The starting design is a 65-residue minibinder that lays two helices against its target, a C40 family peptidase from Paenibacillus.

Target: MIDTAISYLGTPYVYGSNRLEPSSFDCSDFTRWVYLYALGMDLPWDAKNQAAYVDALSKRKYRDISKARRGDLLFFTSFRGNRAADYAGLDASQKPISHMGIYLGDGKIIHSASKKTGGVRIDQIFEKHLQYRFILGGGILD

Starting design: DKRSLRRRLERLRKRNRKAFKRFLKALKAASKKDPKAKEEIIEYYKESLKKYRKEMREVLKKLRQ

Predicted structure:
Amino acid sequence: MIDTAISYLGTPYVYGSNRLEPSSFDCSDFTRWVYLYALGMDLPWDAKNQAAYVDALSKRKYRDISKARRGDLLFFTSFRGNRAADYAGLDASQKPISHMGIYLGDGKIIHSASKKTGGVRIDQIFEKHLQYRFILGGGILD
Amino acid sequence: DKRSLRRRLERLRKRNRKAFKRFLKALKAASKKDPKAKEEIIEYYKESLKKYRKEMREVLKKLRQ
């Protein structure tokens, strides 16, 4: 599964991309394609519903990112800025799921990032804003 | 031949999407005071999901040939 995800490094980001044609991905289409192709698992059609899937079905779900294991799905709220203060005082309705990716271990995530950041890439979660945006993670391979 | 396999794949994915929507609706409608009802809904969906995953793997295996 992880090797399949790595094979898509550099694939362009397109919002609402077609999962049957892996020439471009948004964040949820990337995870759907990786799981479908590698494992035959058809994850829900968007990041919000994949988060609902993990929340309902995962035996190992968490809100503390330190519990993340290689292969887990990680879910994040919308970008609001690069500082912890930009996310302070927000309630749950102000933190919708808007982004996701696959945890690689060692603080690294593989994800189809924004068009500006070059599509499928590996990023450090704790370098910038992703660390402040984390909402939910979990494994679904069980 | 591959066109018919892709059509079958689409039908399986649509069926699974509908099943997941029904599952979420059932979970939402379940009483917060009845955790046993929620557990039964989850187990039912898990069993149905096993069937869809088996069929999906078969179709994907044939598409790779």

On the binder's first helix, Phe20 sits among target Pro44, Trp45, Asn49 and Tyr53, and Arg13 pairs with target Asp42. The second helix runs from target Leu57 past Met41 to Leu36 and Tyr37. All structures and outcomes here are computed, with no experimental confirmation. Each mutant is made from the running best, initially the starting design.

F23V shrinks a binder side chain that rests on target Ala56 and Leu57. With it, the predicted association seems to deteriorate sharply. No reliable pose emerges, perhaps because valine cannot reach the nonpolar patch that the ring covers.

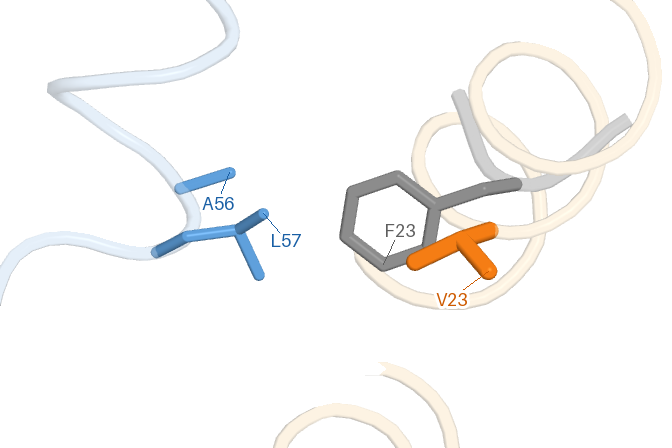
F23V beside target Ala56 and Leu57, with the old side chain gray, the new one orange and target residues blue. In every panel, a dashed line is a polar contact in that particular model; the text goes by what most predictions agree on, which may be fewer bonds.

R13G/F23M/K46E replaces the salt bridge to target Asp42, the same ring, and a lysine lying on target Leu57. In this model, the mutant appears far worse at binding. Its placement is uncertain, and lost contacts or glycine's tendency to loosen a helix could be responsible.

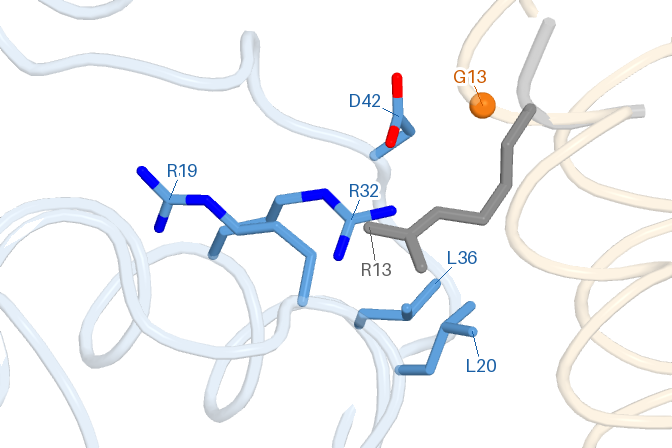
R13G near target Arg32, Leu36 and Asp42.

R17D reverses the charge of a binder residue that leans on target Trp45. Against the running best, it is predicted to make a better binder, and it is carried forward. Asp17 keeps that contact and forms a salt bridge with target Arg32, which probably outweighs having the target's acidic Asp42 nearby.

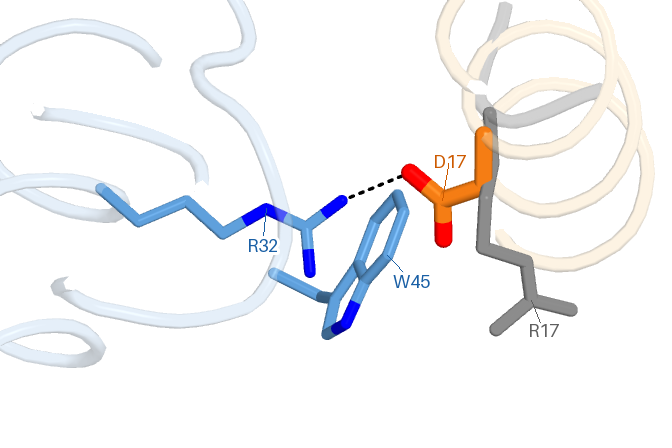
R17D with target Arg32 and Trp45.

R6F/D17E/Y45L alters an arginine with no steady partner, the aspartate paired with target Arg32, and a tyrosine on target Leu57. This binder is expected to grip the target far worse. Without a dependable pose, the longer acid cannot be blamed separately from the other substitutions.

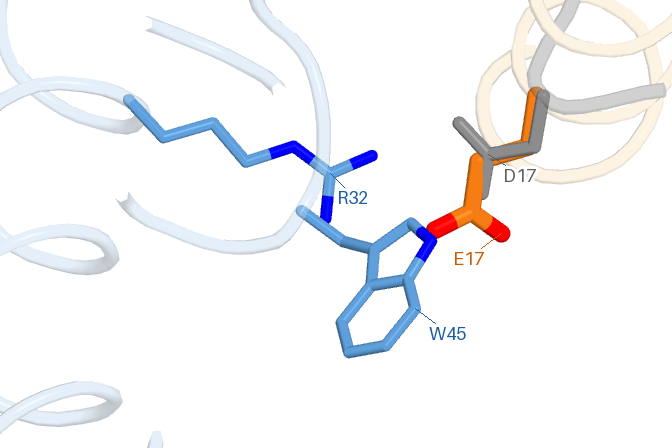
D17E with target Arg32 and Trp45.

R13M/D17M/R57W removes the salt bridges to target Asp42 and Arg32 and replaces an arginine hydrogen-bonded to the backbone of target Leu39. Placed in the running best, it seems strongly unfavorable to predicted binding. Met13 lies on target Arg32 and Asp42, Met17 lies on target Pro44 and Trp45, and Trp57 keeps the backbone bond. The added packing may not repay the loss of Asp17's charge pair.

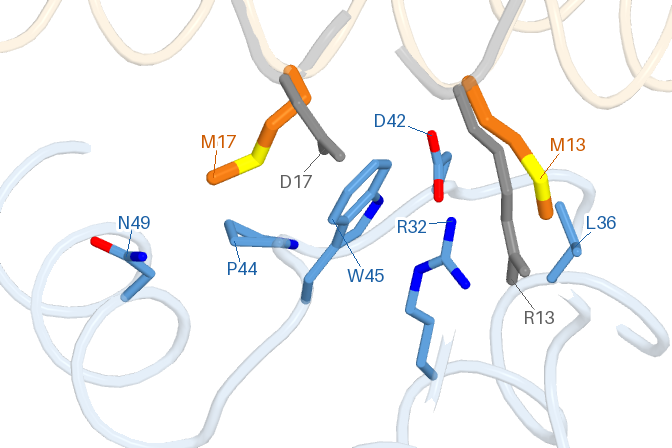
R13M and D17M among target Arg32, Asp42, Pro44 and Trp45.

K21L/F23M/L27V changes the lysine on target Trp45, the ring on target Ala56 and Leu57, and a leucine grazing that alanine. In modelled binding, the mutant is inferior to the running best. Leu21 still meets the tryptophan, but Met23 only skims its patch and Val27 has no steady contact, so thinner packing is a likely cause.

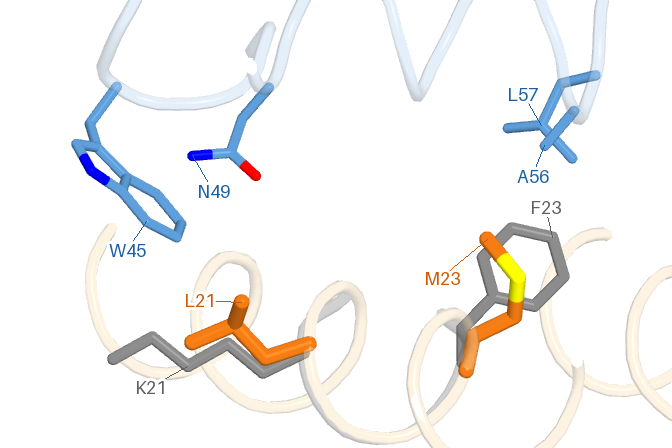
F23M and K21L with target Trp45, Ala56 and Leu57.

K46F replaces a lysine that, in the running best, only brushes target Leu57. With it, the computed association seems to deteriorate. Phe46 rests more fully on that leucine, so the contacts do not explain the loss.

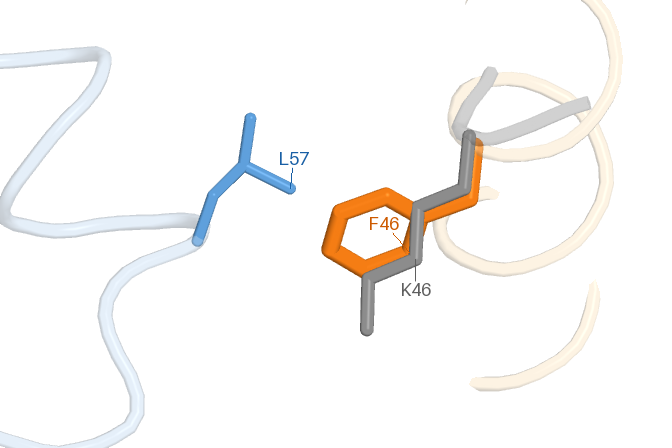
K46F beside target Leu57.

R6V/F23L/R57H alters a free arginine, the ring on target Ala56 and Leu57, and the arginine bonded to target Leu39. In this model, the binder appears worse at binding. Val6 picks up target Leu20, but neither Leu23 nor His57 holds a steady contact, possibly for lack of reach.

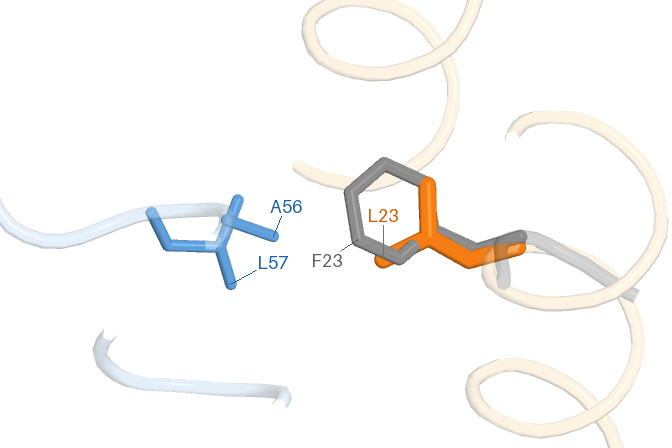
F23L beside target Ala56 and Leu57.

F23Q/M56Y swaps that same ring for an amide and puts tyrosine where methionine meets target Leu36. The mutant is predicted to be a much poorer binder than the running best. It has no trustworthy pose; glutamine may suit the nonpolar patch badly, though the tyrosine could also contribute.

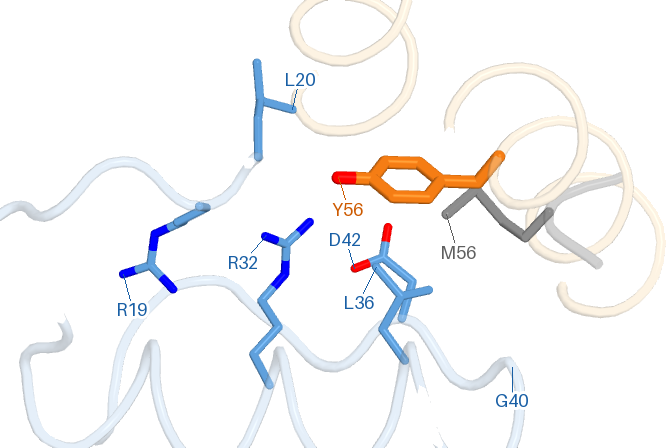
M56Y near target Leu36, Gly40 and Asp42.

F20W/K61R enlarges the ring surrounded by target Pro44, Trp45, Asn49, Ala52 and Tyr53, and changes a lysine with no lasting contact. This binder is predicted to grip better and becomes the running best. Trp20 keeps those neighbours and adds a hydrogen bond to target Asn49, which a phenyl ring cannot offer. Arg61 stays unengaged, making tryptophan the likelier cause, although it is not tested alone.

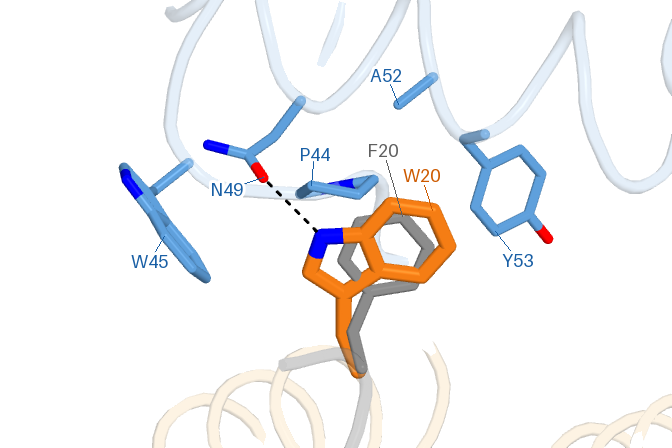
F20W among target Pro44, Trp45, Asn49, Ala52 and Tyr53.

R13M/K46R/R57I replaces the arginine that pairs with target Asp42 but sits close to target Arg32, along with residues touching target Leu57 and Leu39. The set seems favorable to computed binding and is kept. Met13 lies on target Leu36 and Asp42, Arg46 hydrogen-bonds to the backbone of target Leu57, and Ile57 makes only glancing contact. Relief of charge repulsion and the new bond may both help.

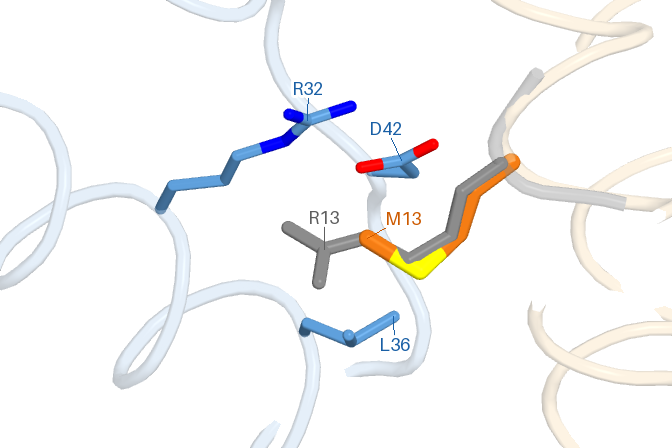
R13M with target Arg32, Leu36 and Asp42.

D34S/M56F changes a binder loop residue with no steady contact and the methionine on target Leu36, Gly40 and Asp42. In predicted binding, the mutant is superior to the running best and replaces it. Phe56 covers the same residues while Ser34 stays clear. A rigid ring may fit this surface more snugly, though a contribution from the loop cannot be excluded.

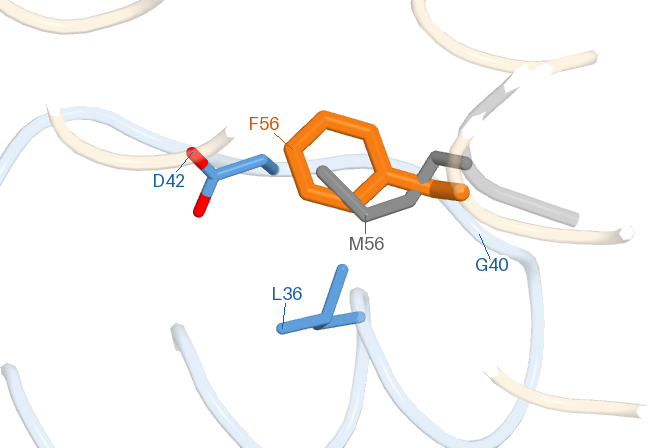
M56F against target Leu36, Gly40 and Asp42.

E10W/L24S replaces an unengaged glutamate and a leucine that just reaches target Asn49. The modelled association seems to hold, and the running best stays as it is. Neither new residue settles on the target, suggesting that both positions are peripheral.

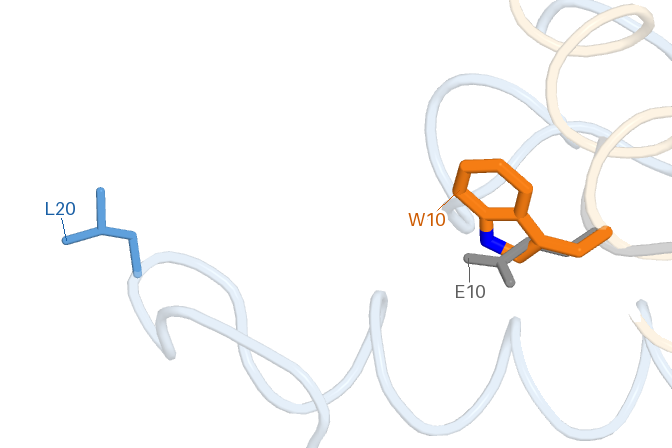
E10W near target Leu20.

D17Y/F23M exchanges the aspartate paired with target Arg32 and the ring on target Ala56. In this model, it appears to leave the binder far worse at binding. Tyr17 lies on target Pro44 and Trp45, Met23 finds no steady partner, and binder Trp20 loses touch with target Trp45. Losing the salt bridge and this packing together probably explains the drop.

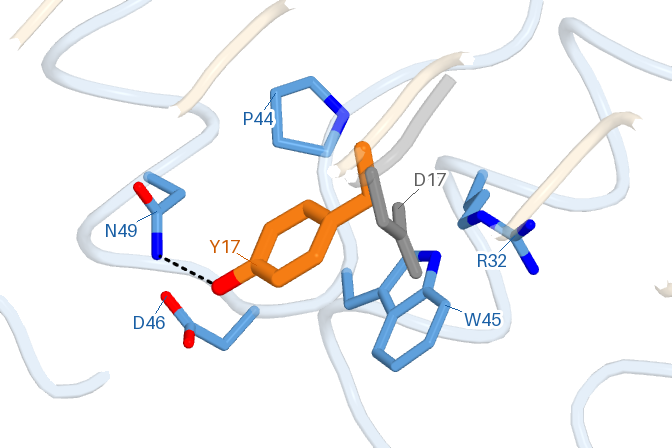
D17Y with target Arg32, Pro44 and Trp45.

M13L/L49V/I57L changes the methionine on target Arg32, Leu36 and Asp42, the leucine on target Tyr53, and the isoleucine grazing target Leu39 and Gly40. Against the running best, a poorer binder is predicted. Leu13 stays in contact and Leu57 packs more fully, but Val49 scarcely reaches the tyrosine, which makes the shorter side chain a plausible cause.

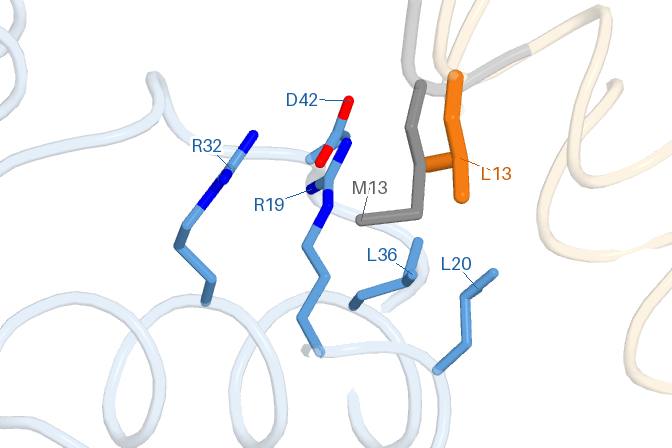
M13L with target Arg19, Arg32, Leu36 and Asp42.

R53A/L60M/R64A trims the arginines bonded to the backbone of target Leu39 and Tyr37, and changes the leucine on target Leu36 and Tyr37. This binder is expected to grip far worse. It cannot be placed with confidence, perhaps because alanine side chains cannot supply the bonds that anchor the second helix.

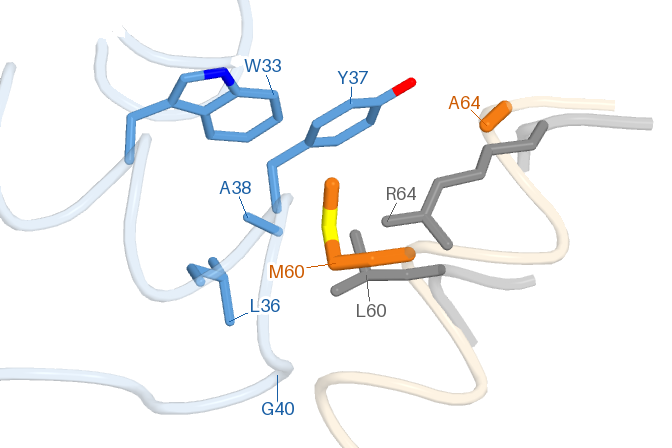
L60M and R64A, laid onto the earlier design's pose, near target Leu36 and Tyr37.

R6Q neutralizes an arginine with no regular target contact. Placed in the running best, it seems inconsequential for predicted binding and is not kept. Gln6 only brushes target Leu20, consistent with a position at the rim.

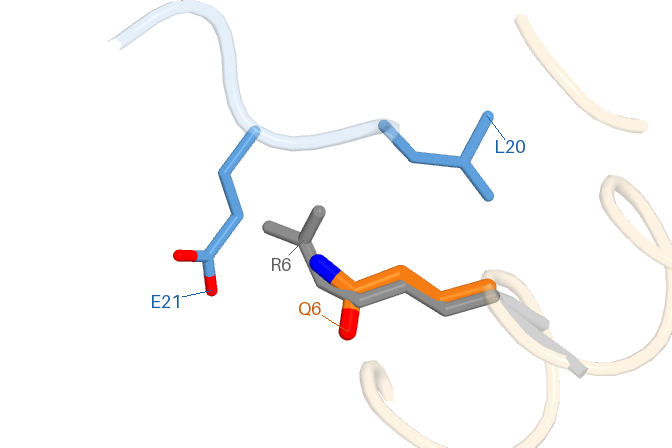
R6Q near target Leu20 and Glu21.

R53K replaces the arginine that bonds to the backbone of target Leu39 and lies along target Gly40 and Met41. In modelled binding, it is on par with the running best and is not adopted. Lys53 retains only the methionine contact, so the hydrogen bond appears dispensable when a long, positive side chain remains.

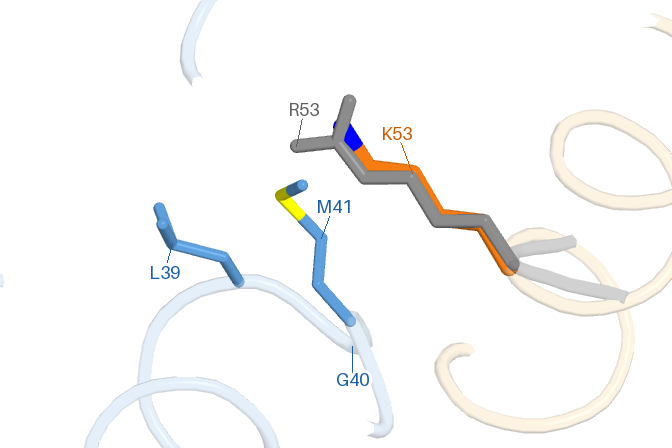
R53K with target Leu39, Gly40 and Met41.

The best design overall carries R13M/R17D/F20W/D34S/K46R/M56F/R57I/K61R. It is predicted to bind far better than the starting design, with a confidently modelled interface.

Final design: DKRSLRRRLERLMKRNDKAWKRFLKALKAASKKSPKAKEEIIEYYRESLKKYRKEFIEVLRKLRQ

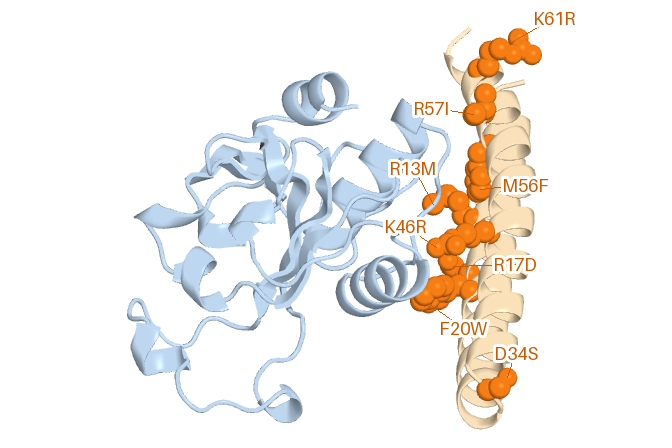
The final complex, with the target pale blue, the binder pale orange and side chains that differ from the start as orange spheres.

On the binder's first helix, the predictions favor aspartate at 17 to pair with target Arg32, tryptophan at 20 to pack between target Trp45 and Tyr53 and bond to Asn49, and phenylalanine at 23 over target Ala56. Methionine at 13 appears to suit the mixed charges of target Arg32 and Asp42. On the second helix, they favor Tyr45 and Arg46 at target Leu57, Leu49 on target Tyr53, arginine or lysine at 53, and Phe56, Leu60 and Arg64 around target Leu36 and Tyr37. Many of these preferences rest on substitutions made together.

Binder positions 6, 10 and 24 look tolerant of some change. The predictions argue against phenylalanine at 46, against trimming Arg53 and Arg64 while also changing Leu60, and most consistently against replacing Asp17 or Phe23, since every mutant that gives up either is predicted to bind worse.